The starting design was a 63-residue minibinder that laid its first helix across the bacterial ribonuclease VapC, with a little support from the following loop and the second helix. All structures and changes in binding described here were computed, not measured.

Target sequence: MIGLDTNVLVRYFAQDDAKQSAKATALIESLTDAQPGYLSHVVLIELVWVLQRCYDASREMVAETLERLLRTQGLVVQEAEQVWQALRVYRQGGDFADCLIARAAMAAGCDEVVTFDKGAGKAGMRLL

Starting binder sequence: MRRLSEEERRALRREKFRKALRVNILRLMLRNGEGGEGAREEVAAAEEEFRLAKEYLAAVEAQ

Computed backbone of the complex, before any changes:
């Protein structure tokens, strides 16, 4: 099983570097259930940030990208159920990282998650 | 071809990215058996749109 870094995903989806994008495509399209790629929460959070800030991706485009990664045979997503739940809230206007932080904390048995971020109510966090 | 503003160039970069993203989402769907009838044609059409967007942006940025 091979861990995929954020830049591999960015080269794959953006196709903006002739050499690196070709290599990323060859790698990702070679993955199988027998020899899968691994996607951590950290990589997915960074990917969302890069797509939004560096590529001006819309919320819908980012959501489609995340969903496609979750549905691709040959990709193993860290705690995929938590990512699905975060994606659902993200589509409703929440922040993806906040949603995933909240879901991971709840899965660990936390009673609540607190934040100073005014916009985190949709993620299920309590503003301090 | 007239010289475009930075805002216009940025919009072209966003549009190129949207087309690249569509190509690879469709390719992954096809590999996963999620494509309907005509999925290969849909991928080919998306690939052509991306190719044209790349060429246009390259011409604009060469000025």
């Amino acid at each position: 099983m091979i861990g995929l870094d954020t830049n591999v995903l960015v080269r794959y989806f953006a196709q903006d570097d002739a050499k690196q994008s070709a290599k990323a495509t060859a790698l990702i399209e070679s993955l199988t259930d027998a020899q899968p790629g691994y996607l951590s929460h950290v990589v997915l959070i960074e990917l969302v940030w890069v797509l939004q800030r560096c590529y001006d991706a819309s919320r819908e485009m980012v959501a489609e990208t995340l969903e496609r990664l979750l549905r691709t045979q040959g990709l193993v997503v860290q705690e995929a159920e938590q990512v699905w739940q975060a994606l659902r809230v993200y589509r409703q206007g929440g922040d993806f990282a906040d949603c995933l932080i909240a879901r991971a904390a709840m899965a660990a048995g936390c009673d609540e998650v607190v934040t100073f971020d005014k916009g985190a109510g949709k993620a299920g966090m309590r503003l301090l | 071809m007239r010289r475009l503003s930075e805002e216009e160039r940025r919009a072209l970069r966003r549009e190129k990215f949207r087309k690249a993203l569509r190509v690879n989402i469709l390719r992954l769907m096809l590999r996963n058996g999620e494509g309907g009838e005509g999925a290969r044609e849909e991928v080919a059409a998306a690939e052509e749109e991306f190719r044209l967007a790349k060429e246009y942006l390259a011409a604009v940025e060469a000025q």

At one end of the interface, binder R14 formed a salt bridge with target D56. In the middle, binder F17, L21 and L28 covered a largely hydrophobic surface that included target Y12, F13, A14, Y55 and M61. Binder N24, R31 and N32 hydrogen-bonded to the target's backbone, while binder R27 and E34 paired with target E29 and R68, respectively. This design was the first running best, and all substitutions were in the binder.

Trial 1 changed R to T at position 10 and R to V at position 18. The variant was predicted to engage the target far less strongly than the running best did. Position 10 lost its glancing contact with target D56, and V18 only grazed target M61, against which the arginine had rested. Lost reach and lost positive charge near D56 may both have mattered, and new contacts at the far end of the helix did not compensate.

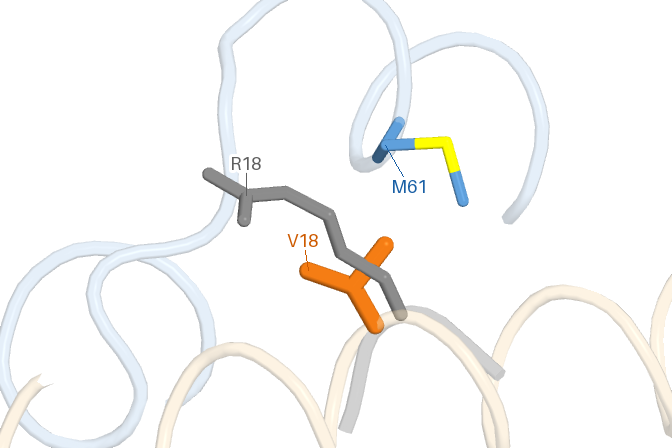
R to V at position 18 beside target M61, with the old side chain in gray, the new one in orange and the target in blue. In every panel, a dashed line is a polar contact in that particular model; only those that persist from model to model count as bonds in the text.

Trial 2 introduced R to Y at position 14 and L to H at position 28, and the modelled binder bound far less readily. R14 had paired with target D56, and L28 had nestled against target Y12, F13 and R68. The variant could not be placed reliably, so its contacts were unknown. Removing a charge pair and putting a polar ring on a hydrophobic patch were both plausible causes.

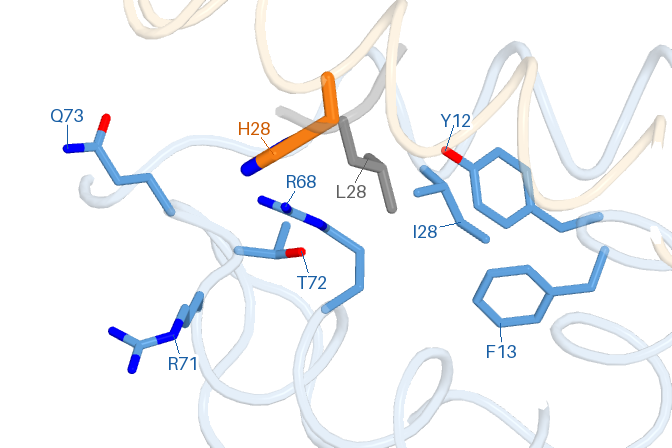
L to H at position 28, with target residues including Y12, F13 and R68.

In trial 3, with L to I at position 21 and N to D at position 32 applied, predicted binding was enhanced. I21 kept target F13 and M61, exchanged T65 for A14, and gained a hydrogen bond between its own backbone and that of F13. D32 held the backbone of target Q73 but released that of R71. Isoleucine branches close to the main chain, which may have seated the helix more snugly. Both substitutions were carried forward.

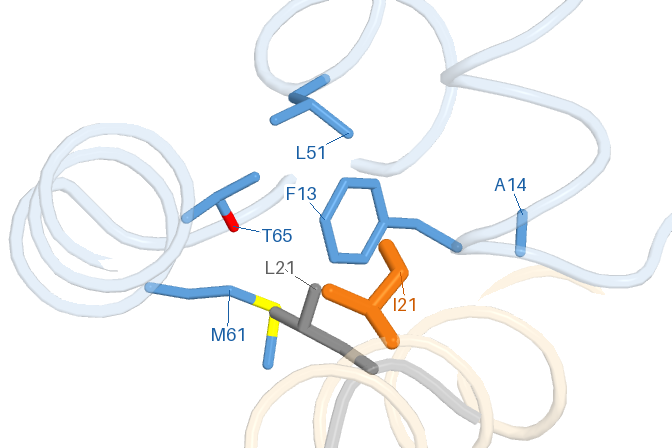
L to I at position 21, with target F13, A14, L51, M61 and T65.

Trial 4 changed I to V at position 21 and D to N at position 32, and binding was expected to stay about level with the running best, which was retained. V21 lost target A14 but preserved the backbone bond to F13, and N32 regained the backbone of target R71. This variant differed from the start only at position 21, suggesting that a beta-branched residue there was enough for the earlier gain.

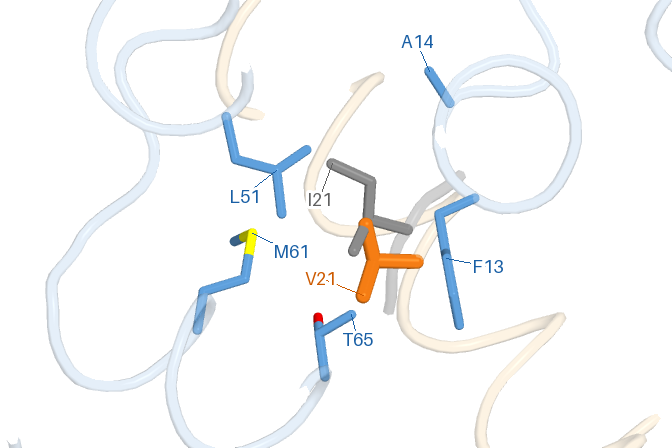
I to V at position 21, with target residues including F13, A14 and M61.

Trial 5 combined L to Q at position 28 with M to D at position 29. In the prediction, it engaged the target far less strongly than the running best did. Both old side chains had lain against target R68, and L28 also against target Y12 and F13. No dependable placement emerged, but polar replacements would probably cover these surfaces poorly.

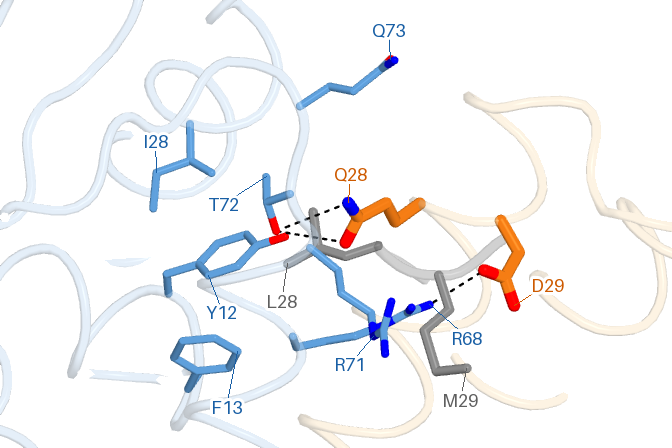
L to Q at position 28 and M to D at position 29, with target residues including Y12, F13 and R68.

After trial 6 changed A to V at position 20 and D to T at position 32, the binder was predicted to bind less readily. V20 touched target A14 and Q15 just as alanine had. T32, however, leaned on target T72 instead of bonding to the Q73 backbone, and binder R31 lost its bond there too. The loosened hold on that loop was the likelier cause.

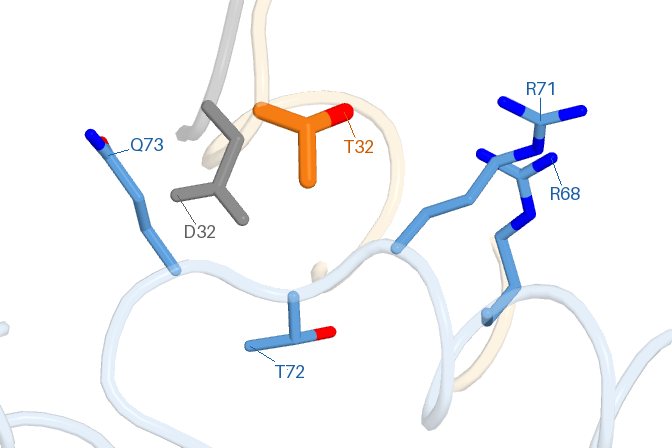
D to T at position 32, with target R68, R71, T72 and Q73.

With M to D at position 29 and D to S at position 32 applied in trial 7, computed binding was reduced. D29 added a salt bridge to target R68, but binder E34 lost its own, so the arginine merely changed partners. The short S32 gave up target Q73 and only brushed R68 and R71, which again pointed to the loop.

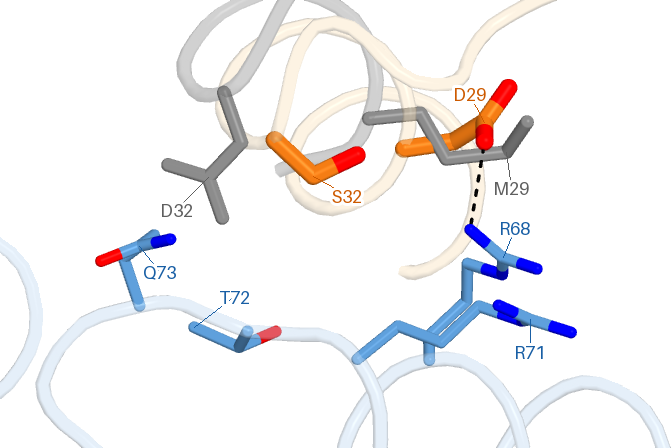
D to S at position 32 and M to D at position 29, with target R68, R71, T72 and Q73.

Trial 8 changed F to Y at position 17 and D to E at position 32, and binding was expected to increase relative to the running best. Y17 had the same target neighbours as phenylalanine, A14, D16 and Y55, and its hydroxyl may have suited that partly polar edge. The longer E32 kept the bond to target Q73 while also reaching T72. Neither substitution was tested alone, and both were carried forward.

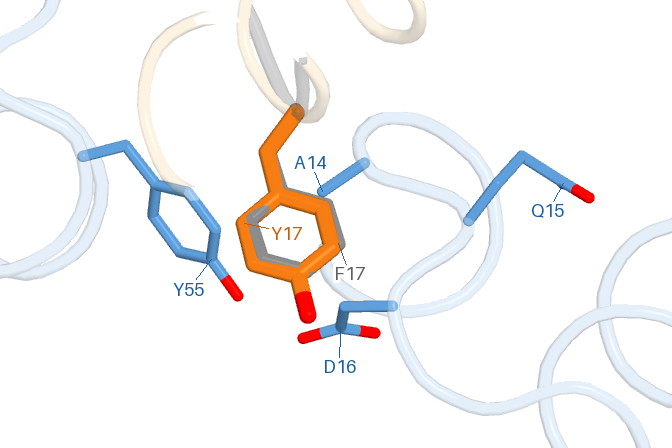
F to Y at position 17, with target A14, Q15, D16 and Y55.

Trial 9 paired I to Y at position 25 with E to W at position 34. The variant was predicted to engage the target far less strongly than the running best did. I25 had fitted against target E64, T65 and R68, and E34 had formed a salt bridge with R68. The new arrangement was uncertain, though tyrosine may have crowded the target helix, and tryptophan could not replace the charge.

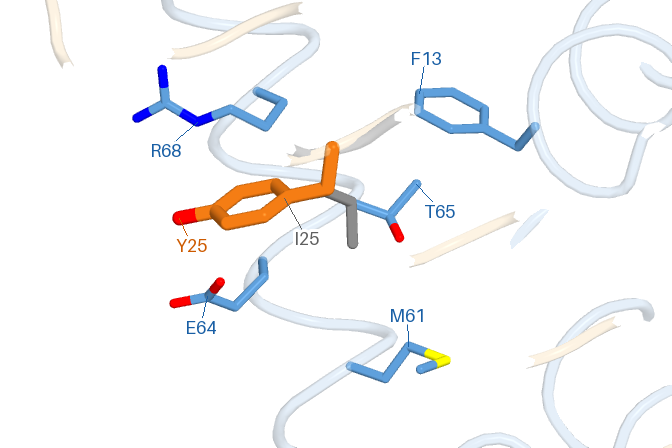
I to Y at position 25, laid onto the earlier design's pose, with target residues including E64, T65 and R68.

Trial 10 introduced R to E at position 18, N to Q at position 24 and E to D at position 32, and the modelled binder bound more readily. E18 stayed on target M61 but left Y55 and D56 for A57 and S58, hydrogen-bonding to the serine's side chain and backbone, as a carboxylate is well suited to do. Q24 bonded to target Y12 and reached Q15, though it lacked asparagine's bond to F13. D32 retained target Q73. The credit could not be divided, and the whole set entered the running best.

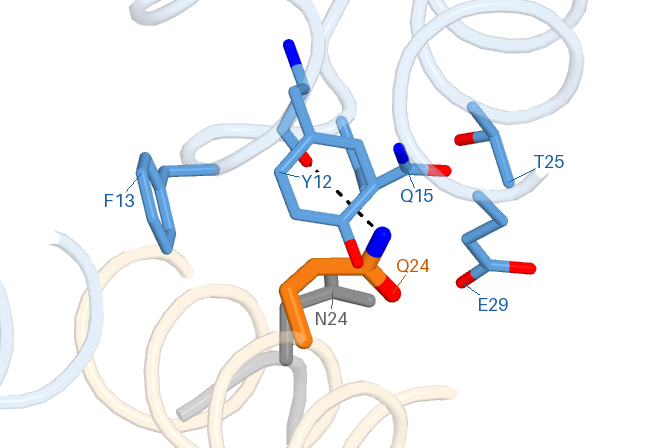
N to Q at position 24, with target residues including Y12, F13 and Q15.

Trial 11 changed M to E at position 29 and L to E at position 30, and binding was expected to stay about level. The glutamate at 29 lay along target R68 as methionine had, while position 30 still had no lasting contact. Binder D32 gained a salt bridge to target R68 without evident net benefit, and neither substitution was kept.

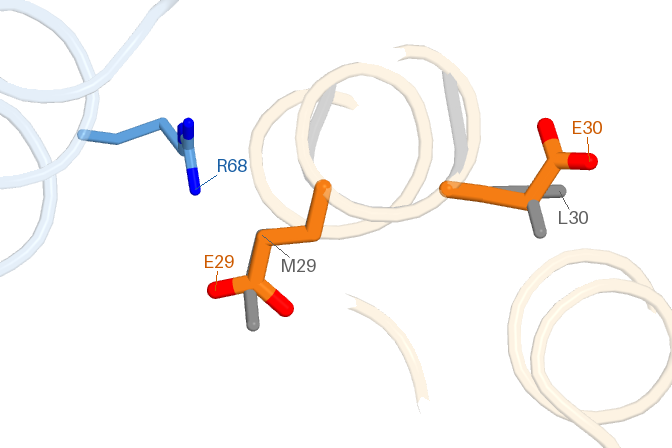
M to E at position 29 and L to E at position 30, with target R68.

Trial 12, with E to R at position 18 and Q to M at position 24, was predicted to engage the target about as strongly as the running best, which stood. The hydrogen bonds to target S58 and Y12 disappeared, but R18 still touched target M61 and M24 still covered target Y12, F13 and Q15. That packing, with a restored salt bridge from binder R14 to target D56, may have made up the difference.

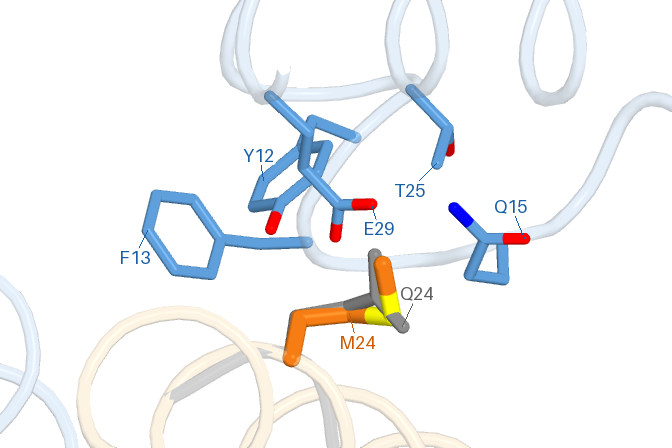
Q to M at position 24, with target residues including Y12, F13 and Q15.

After trial 13 changed R to P at position 22 and L to F at position 28, the binder was predicted to bind far less readily. P22 sat more firmly on target M61, and F28 added target I28 to leucine's contacts. Yet binder E18 lost its bonds to target S58, and binder I21 its backbone bond to target F13. Proline may have distorted the helix, or the larger ring may have levered it away.

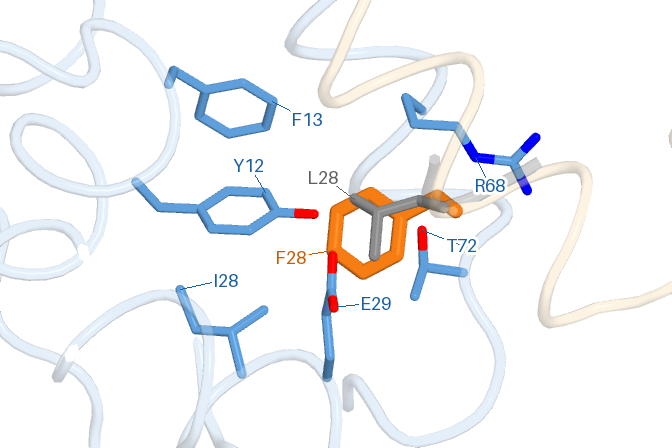
L to F at position 28, with target residues including Y12, I28, R68 and T72.

In trial 14, with R to V at position 22, Q to W at position 24 and L to I at position 28 applied, predicted binding was greatly reduced. Q24 and L28 had both rested on target Y12. A bulky indole and a differently branched neighbour may have spoiled that fit, but there was no trustworthy structure to show it.

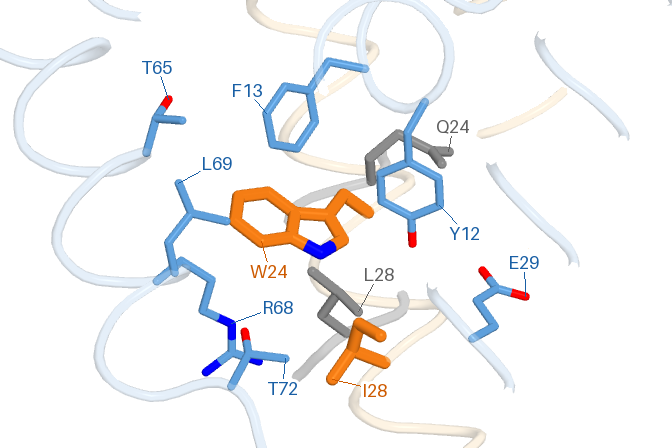
Q to W at position 24 and L to I at position 28, with target residues including Y12, F13 and R68.

Trial 15 changed I to V at position 21, Q to M at position 24 and A to E at position 59, and binding was expected to stay about level. V21 preserved isoleucine's contacts with target F13 and M61, and M24 again kept glutamine's packing without its hydrogen bonds. Position 59 remained outside the interface. The running best was unchanged.

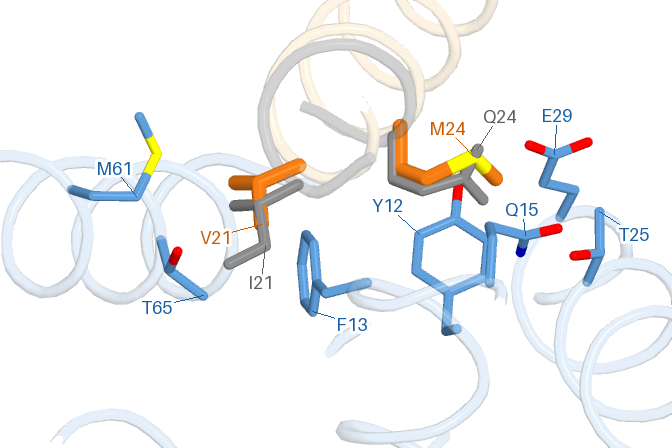
Q to M at position 24 and I to V at position 21, with target residues including Y12, F13, Q15 and M61.

Trial 16 combined Q to L at position 24 with D to Y at position 32. In the prediction, it engaged the target far less strongly than the running best did. The old residues had hydrogen-bonded to target Y12 and Q73, and the variant found no reliable placement. Since methionine had been tolerated at 24, leucine's shape or tyrosine's bulk seemed a likelier cause than lost polarity at that position.

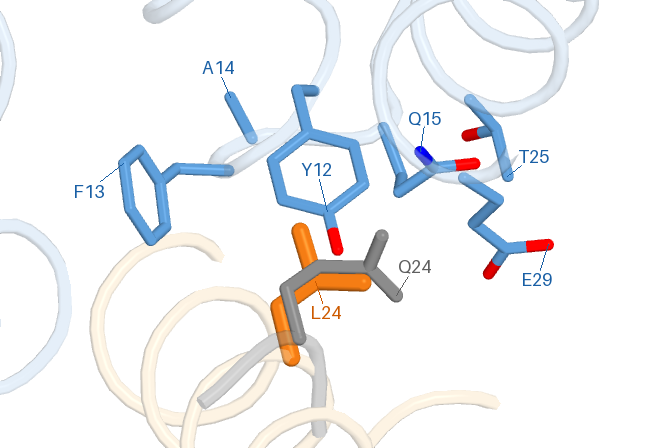
Q to L at position 24, with target residues including Y12, F13 and Q15.

Trial 17 introduced Q to V at position 24 and R to L at position 27, and the modelled binder bound far less readily. V24 still touched target Y12 and F13, but lost the hydrogen bonds and fell short of Q15. L27 gave up the salt bridge to target E29, and binder R31 lost its hold on target E29 and L31. The loss of this polar cluster probably contributed.

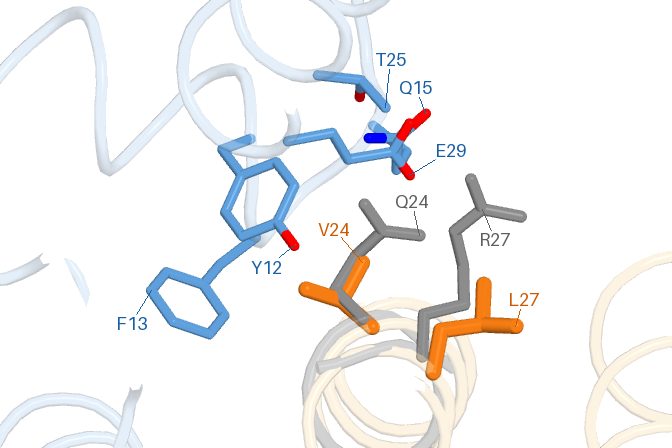
Q to V at position 24 and R to L at position 27, with target residues including Y12, F13, Q15 and E29.

The best design overall came from trial 10. It had a confidently modelled interface and was predicted to bind far better than the start. It carried F to Y at position 17, R to E at position 18, L to I at position 21, N to Q at position 24 and N to D at position 32.

Final binder sequence: MRRLSEEERRALRREKYEKAIRVQILRLMLRDGEGGEGAREEVAAAEEEFRLAKEYLAAVEAQ

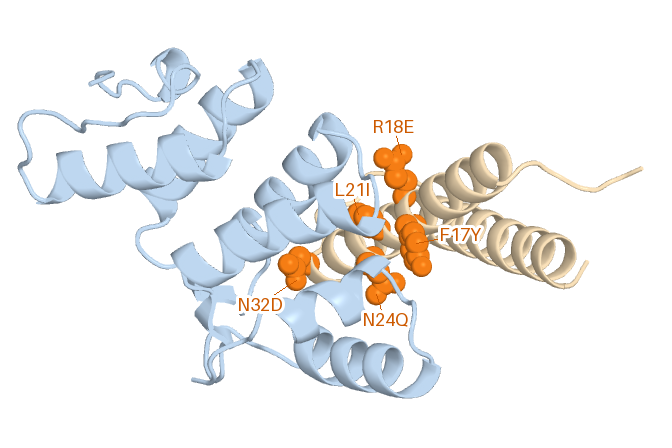
The final complex, with the target in pale blue, the binder in pale orange and side chains that differ from the start as orange spheres.

Against VapC, the predictions favored an unbroken helix with a closely fitted hydrophobic middle. That meant isoleucine or valine at binder position 21 against target F13 and M61, with binder I25 and L28 kept beside target R68. They also favored an aromatic ring at 17, a long side chain at 18 reaching target M61, and a slender glutamine or methionine at 24 across target Y12, F13 and Q15. Around this middle, they favored aspartate, glutamate or asparagine at 32 for the backbone of target Q73, arginines at 27 and 31 near target E29, and glutamate at 34 opposite target R68.

The things to avoid were inferred from combined substitutions, so each remained a suspect rather than a proven cause. They were proline within the helix, replacement of L28, large rings at 14, 24, 25, 32 or 34, valine at 18, leucine or valine at 24, loss of the arginine at 27, and serine or threonine at 32.